# An antibody Fv against a helix-turn-helix protein, side chain by side chain

The target is a helix-turn-helix domain-containing protein from Desulfovibrionaceae, or possibly one domain of it. The site is mostly helical, with short stretches of loop, and mixes many charged side chains with a pair of phenylalanines.

Target sequence: MSNSLEKIGSKIRKVRTSNNLSQQRMAELAGISYKYLGEIERGQVNLSVEILLKISNALHVDPSEILAKENTEQDNLFRAKFLLSELSEQDIKRAIDLLEVLKKHS

Starting antibody Fv: VH: QVQLQESGPGLVKPSQTLSLTCSFSGFPFNTYDTAIGWIRQPSGKGLEWLAHILVDDETDYNPSLKSRLTISKDTSKNQVSLKITSVTAADTAVYFCARLFIPLLFFPSWGQGTLVTVSS VL: DIQMTQSTSSLSASVGDRVTITCRASQSDDIKVNWYQQKPGKAVKLLIYWNEYLFSGVPSRFSGSGSGTDYTLTISSLQQEDFATYFCQQADSLPLTFGQGTKLEIK

Structure prediction before any mutation:
Amino acid sequence: MSNSLEKIGSKIRKVRTSNNLSQQRMAELAGISYKYLGEIERGQVNLSVEILLKISNALHVDPSEILAKENTEQDNLFRAKFLLSELSEQDIKRAIDLLEVLKKHS
Amino acid sequence: QVQLQESGPGLVKPSQTLSLTCSFSGFPFNTYDTAIGWIRQPSGKGLEWLAHILVDDETDYNPSLKSRLTISKDTSKNQVSLKITSVTAADTAVYFCARLFIPLLFFPSWGQGTLVTVSS
Amino acid sequence: DIQMTQSTSSLSASVGDRVTITCRASQSDDIKVNWYQQKPGKAVKLLIYWNEYLFSGVPSRFSGSGSGTDYTLTISSLQQEDFATYFCQQADSLPLTFGQGTKLEIK
């Protein structure tokens, strides 16, 4: 069923784009061709476990996060990324200051 | 201040190529989490996603229309264009451009739309 | 592909009413659904993303919920400016697909 491959590919793309990585750069990090990565993200090929592990390592995530149901922690990271993308350059600097304060108290 | 505005021909004859341009401003188009895309709406009908393009020319097309669609960009002009070849009356619709945030797959900003009529 | 169905094409209501608009997904696993408002001649507005989160600047009378195949948009107390067409959209995978829309009209 191509629906499963489409979901896995969509999740890989979501994680890659949330890390602000191009297909070319991520393919380099994973040691695969960028054309092959594009096909994976569109659900057009069945990826092997070996390729999944290479992709997961390049994204600094556990492979189970790519295969698993979505969870609140990942949802909140994507939402935080969107909020930051809406900020002006000046407000990005303010947001960084606030995040550093939070980090000191955790 | 996010703005997207569609520009199109208004009227196109059957079998010709429909060309649309989206001019946008007020948000950065320099990260890989953002795309500009096209959605259309035939009169009295629902919305249909057509295509989107990222800053590095990474593209996706609706598979049902892929053979007729080409999306491209001109970063120096803050413009994204869509071409639809071999149009028929079924391509008559209001065409919207919109910003897509890829990690959440939502459209936070839309243009007002431009009507394109395919008629002999 | 995930198809989204809004079986109710139009709905009549009065100012002050509580209104619920429903969207059904073609698959049984939980998905993420976004909700949009459309008025004639105006840009489409995002209201709710990922089932339940209120988009910035959207009034708190709008809320969303759902799981499995059934997803809803609720307006807790309808205002004059809320008469519009409402669309759901699945945010799981490409191709992105929308419901057919539900037009909310003055009773």

All structures and binding outcomes here come from computation, not experiment. Residues are numbered sequentially along each chain, not by an antibody scheme. Each step tests a replacement against the current lead, the best design up to that point.

## CDR-H1, CDR-L1 and the target's loops

What does heavy-chain Y32W do? It is predicted to be strongly deleterious. The original tyrosine lies against target Asn20, Leu21 and Ser22, with a backbone hydrogen bond to Asn20. The tryptophan variant cannot be placed reliably, so its contacts are unknown, but the larger ring may not fit this loop.

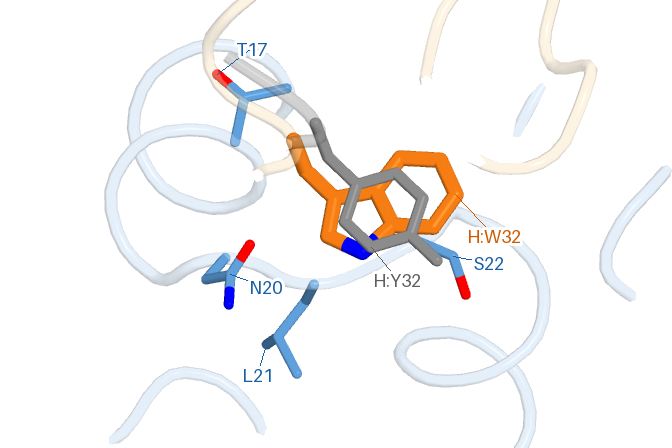
Heavy-chain Y32W near target Thr17, Asn20, Leu21 and Ser22, with the old side chain gray, the new one orange and target residues blue. In every panel, a dashed line is a polar contact in that particular model; the discussion ignores those that don't recur across predictions.

How about a smaller side chain, heavy-chain Y32N? This is predicted to destabilize the complex greatly, and again no trustworthy binding geometry emerges. With both a larger and a smaller residue faring badly, tyrosine's particular shape seems to matter, and it stays.

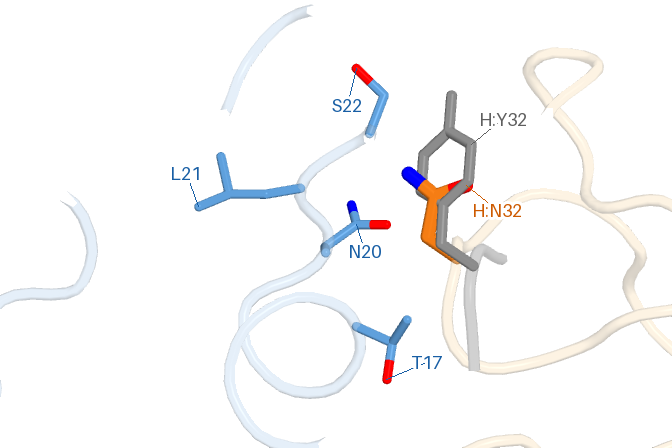
Heavy-chain Y32N near target Thr17, Asn20, Leu21 and Ser22.

What comes of removing a charge with light-chain D30N? The replacement is predicted to be beneficial and enters the current lead. The aspartate has no lasting target contact, whereas asparagine hydrogen-bonds to target Glu70. An amide can donate a hydrogen bond to a carboxylate that another acid would repel, which probably explains the gain.

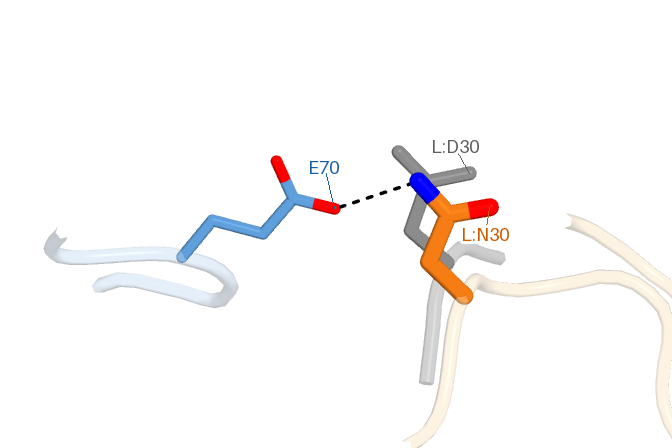
Light-chain D30N beside target Glu70.

## The heavy chain and the target's charged residues

Can a ring stand in for a charge in heavy-chain R99Y? The step is predicted to be deleterious. Arginine forms a salt bridge with target Glu86, while tyrosine only grazes target Phe82. Heavy-chain Thr31 also loses touch with target Asn20, and new light-chain contacts apparently fail to compensate.

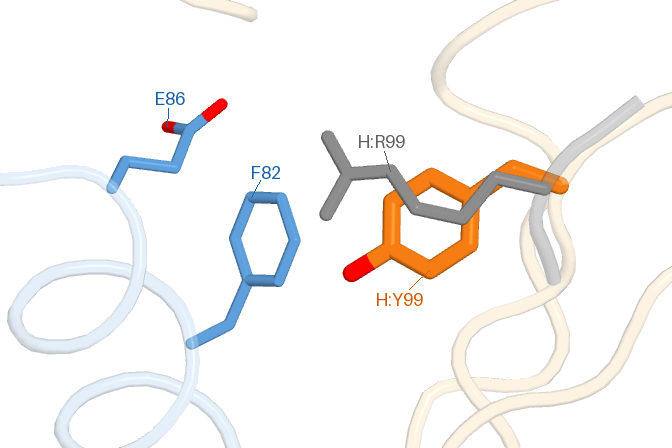
Heavy-chain R99Y with target Phe82 and Glu86.

What happens when heavy-chain E58Q turns a CDR-H2 acid into an amide? Strong destabilization is predicted. Glutamate makes salt bridges with target Arg13 and Arg16 and touches Gln23. Glutamine stays against Gln23 and hydrogen-bonds to it, but loses the bridges. Pairing with the arginines appears to outweigh any repulsion from nearby target Glu41.

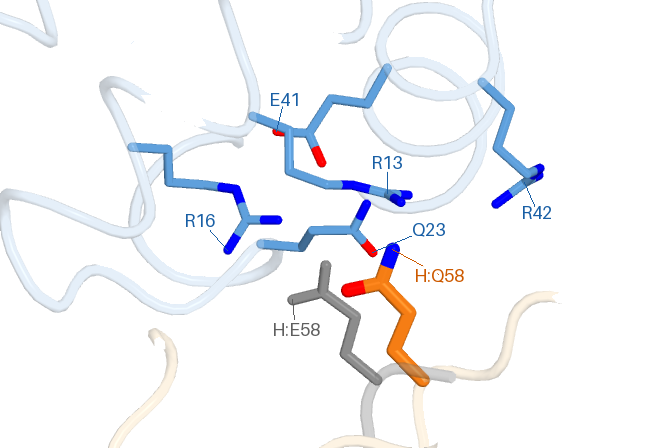
Heavy-chain E58Q among target Arg13, Arg16, Gln23, Glu41 and Arg42.

How does heavy-chain I102E fare in CDR-H3? It is predicted to be highly deleterious. Isoleucine rests against target Arg13 and Thr17, and glutamate keeps the Thr17 contact while forming a salt bridge with Arg13. However, heavy-chain Asp33, Pro103 and Leu104 lose their respective contacts with target Thr17, Phe78 and Arg79. The new charge pair seems a poor trade for that surrounding fit.

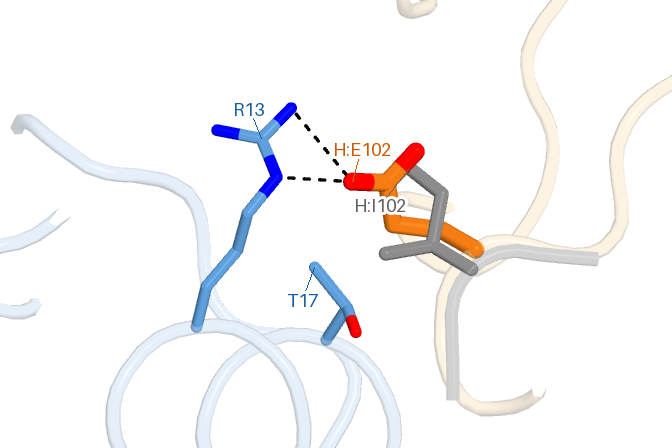
Heavy-chain I102E with target Arg13 and Thr17.

And glutamate further along the loop, heavy-chain L105E? This is predicted to stabilize the complex, and it is carried forward. Leucine simply lies against target Lys14, whereas glutamate preserves that contact and adds a salt bridge. It plausibly suits both parts of the lysine, the hydrocarbon stem and the charged tip.

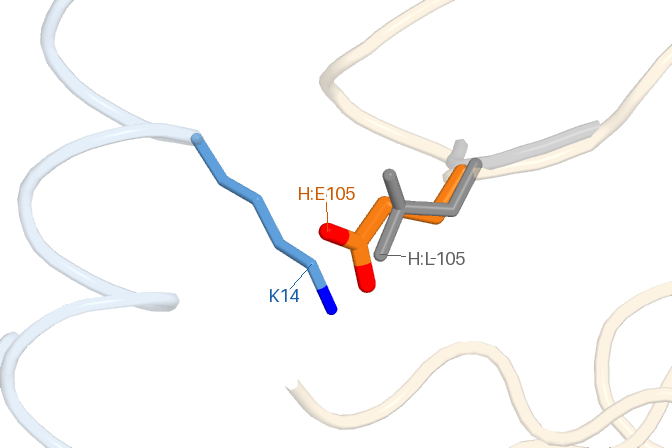
Heavy-chain L105E beside target Lys14.

## Light-chain contacts and heavy-chain prolines

Does an added acid matter in light-chain Q27E? It is predicted to be neutral, so glutamine stays. A hydrogen bond to target Lys7 becomes a salt bridge. If this pair is exposed to water, the two interactions may be worth about the same.

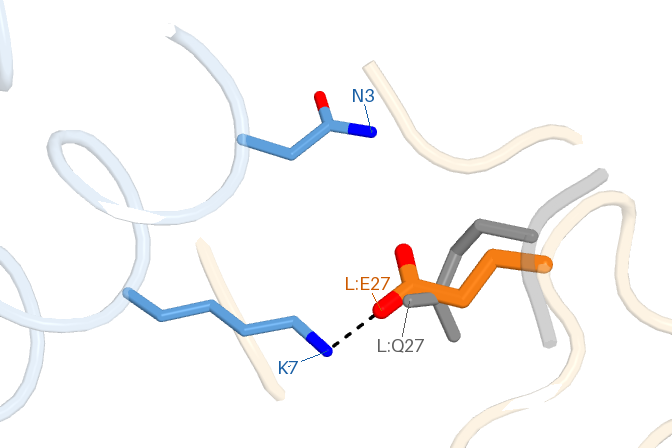
Light-chain Q27E near target Asn3 and Lys7.

What follows from heavy-chain P108L, near the end of CDR-H3? Little change is predicted, and the current lead keeps its proline. Proline touches target Phe82, but leucine finds no consistent partner. Losses elsewhere, including the bridge from heavy-chain Arg99 to target Glu86, may be offset by new light-chain contacts with target Glu70 and Lys14.

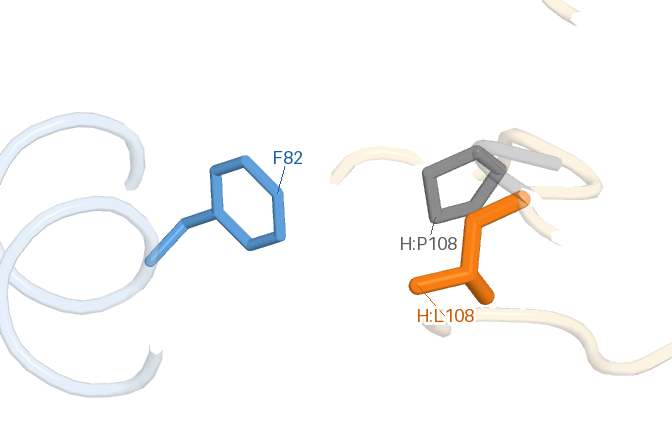
Heavy-chain P108L beside target Phe82.

What does the extra methyl group of light-chain S93T do? The effect is predicted to be neutral, and the replacement is not kept. Serine contacts target Glu6, and threonine reaches Lys7 as well. Meanwhile heavy-chain Glu105 loses its salt bridge with target Lys14, perhaps cancelling any gain.

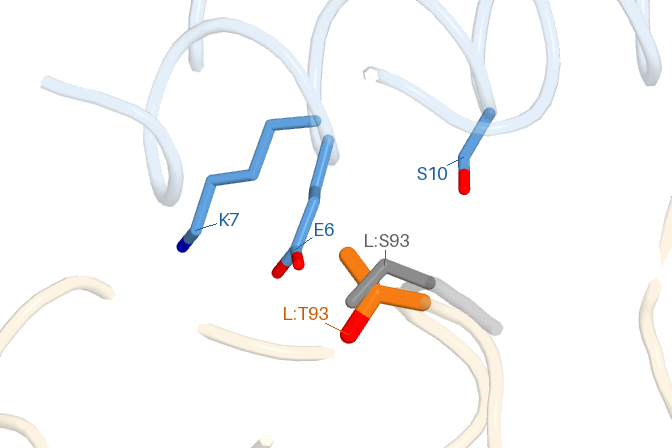
Light-chain S93T with target Glu6, Lys7 and Ser10.

How does the framework take light-chain Y49W? This step is predicted to destabilize the complex. Both rings lean on target Arg79, but only tyrosine hydrogen-bonds to it. The missing hydroxyl or the added bulk could be responsible.

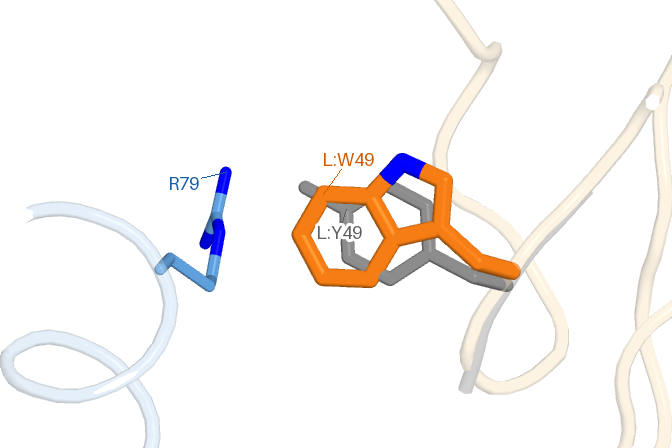
Light-chain Y49W beside target Arg79.

What about heavy-chain P28L in CDR-H1? The prediction is neutral, leaving the current lead as it is. Neither residue holds a steady contact with the target, which likely accounts for the indifference.

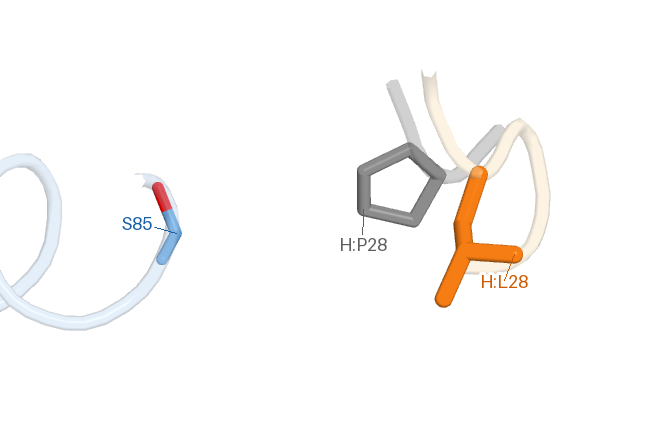
Heavy-chain P28L near target Ser85.

What if light-chain D29L puts a hydrophobic residue in CDR-L1? It is predicted to be severely deleterious. Aspartate forms a salt bridge with target Lys69, while leucine makes no persistent contact. Its neighbours rearrange too: despite some new contacts, light-chain Asn30 loses its hydrogen bond to target Glu70, and light-chain Lys32 its bridge to target Asp75. The aspartate may help position the whole loop.

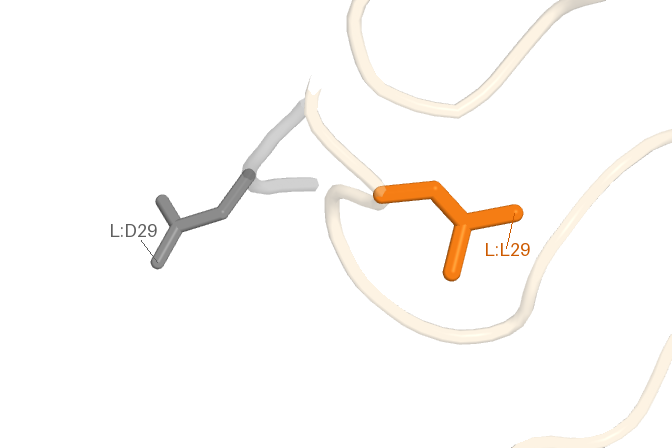
Light-chain D29L, with the old binder laid onto the new pose and no target residue close enough to be drawn.

Does a ring make a difference in light-chain S93H? No appreciable change is predicted, so serine remains. Histidine keeps the contact with target Glu6 and adds a hydrogen bond to it. Together with the threonine result, this suggests a tolerant position.

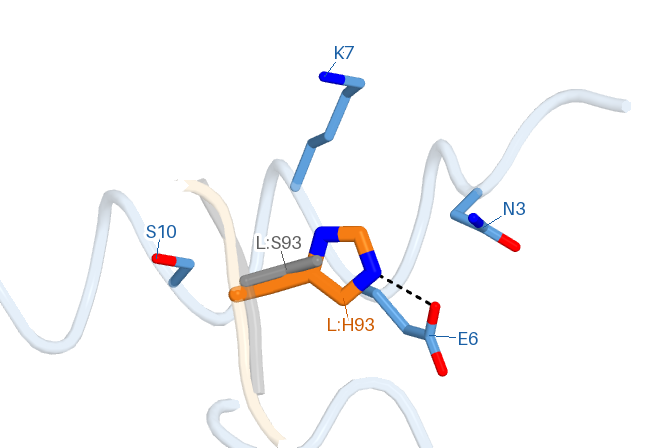
Light-chain S93H with target Asn3, Glu6, Lys7 and Ser10.

## CDR-H3 around target Phe82

How does a flexible side chain compare with a ring in heavy-chain F101M? The replacement is predicted to be deleterious. Phenylalanine sits against target Lys81 and Phe82, whereas methionine only brushes Phe82. The light chain gains contacts, but the heavy chain loses its bridge to target Glu86 and some of its hold on Thr17. The rigid ring may brace this region.

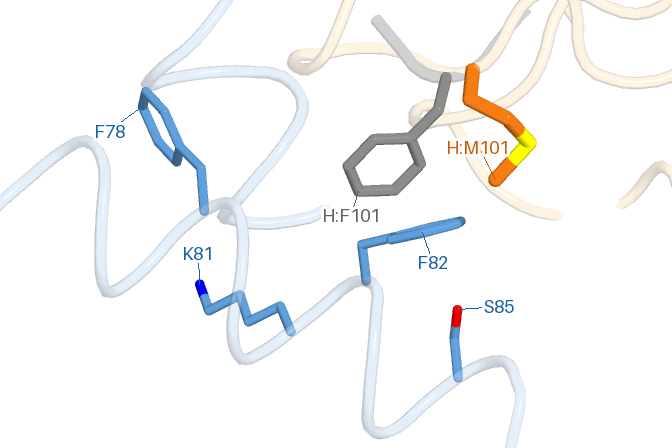
Heavy-chain F101M among target Phe78, Lys81, Phe82 and Ser85.

And what of heavy-chain F106L? It is predicted to stabilize the complex and joins the current lead. Both side chains touch target Phe82, so the direct contact does not explain the gain. The smaller leucine may let the light chain settle differently: its Tyr49 exchanges a hydrogen bond to target Arg79 for contact with Phe82, its Asp29 nestles against target Lys69, and its Asp92 gains a backbone hydrogen bond to target Lys14.

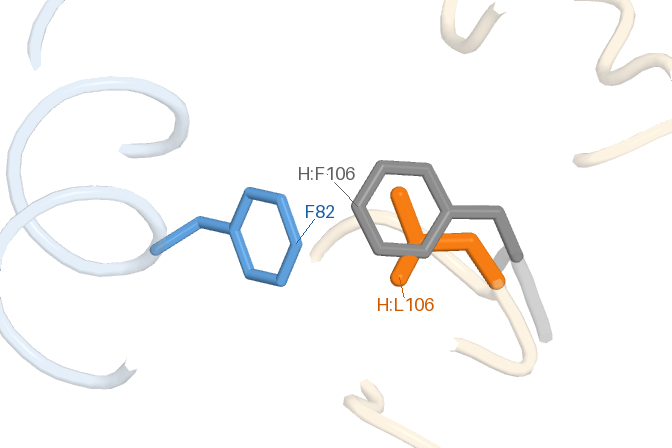
Heavy-chain F106L beside target Phe82.

## The interface as a whole

The best design of the series combines heavy-chain L105E/F106L with light-chain D30N. It is predicted to bind far better than the start, and its interface is modelled with confidence.

Final sequences: VH: QVQLQESGPGLVKPSQTLSLTCSFSGFPFNTYDTAIGWIRQPSGKGLEWLAHILVDDETDYNPSLKSRLTISKDTSKNQVSLKITSVTAADTAVYFCARLFIPLELFPSWGQGTLVTVSS VL: DIQMTQSTSSLSASVGDRVTITCRASQSDNIKVNWYQQKPGKAVKLLIYWNEYLFSGVPSRFSGSGSGTDYTLTISSLQQEDFATYFCQQADSLPLTFGQGTKLEIK

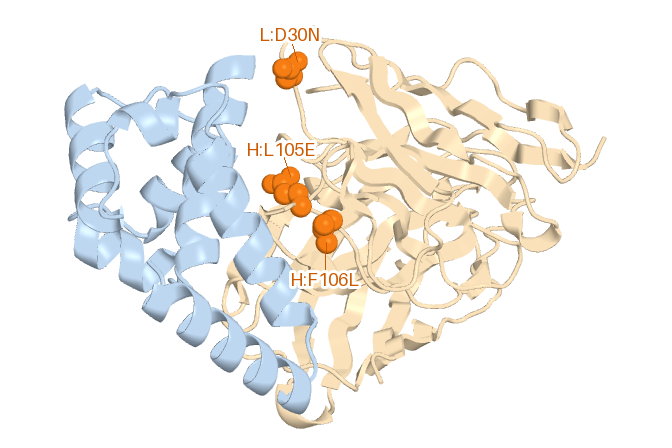
The whole final complex, with the target pale blue, the binder pale orange and side chains that differ from the start as orange spheres.

The predictions favor complementary charges at particular places: an acid at heavy-chain 58 for target Arg13 and Arg16, an acid at light-chain 29 for target Lys69, and arginine at heavy-chain 99 for target Glu86. They prefer a neutral amide at light-chain 30, facing target Glu70. They also favor glutamate at heavy-chain 105 beside target Lys14, although the final model retains only the contact, without the salt bridge.

For shape, they favor tyrosine at heavy-chain 32 against the target's Asn20 loop, hydrophobic isoleucine at heavy-chain 102 over target Thr17, and, around target Phe82, heavy-chain Phe101 and Leu106 with light-chain Tyr49. Light-chain 27 and 93 and heavy-chain 28 and 108 tolerate the replacements tried.

They argue against enlarging either of those tyrosines to tryptophan, shrinking heavy-chain Tyr32 to asparagine, trading the heavy-chain Phe101 ring for methionine, or removing the paired charges. Nor do they reward every new salt bridge: an acid at heavy-chain 102 finds its partner, yet is strongly disfavored.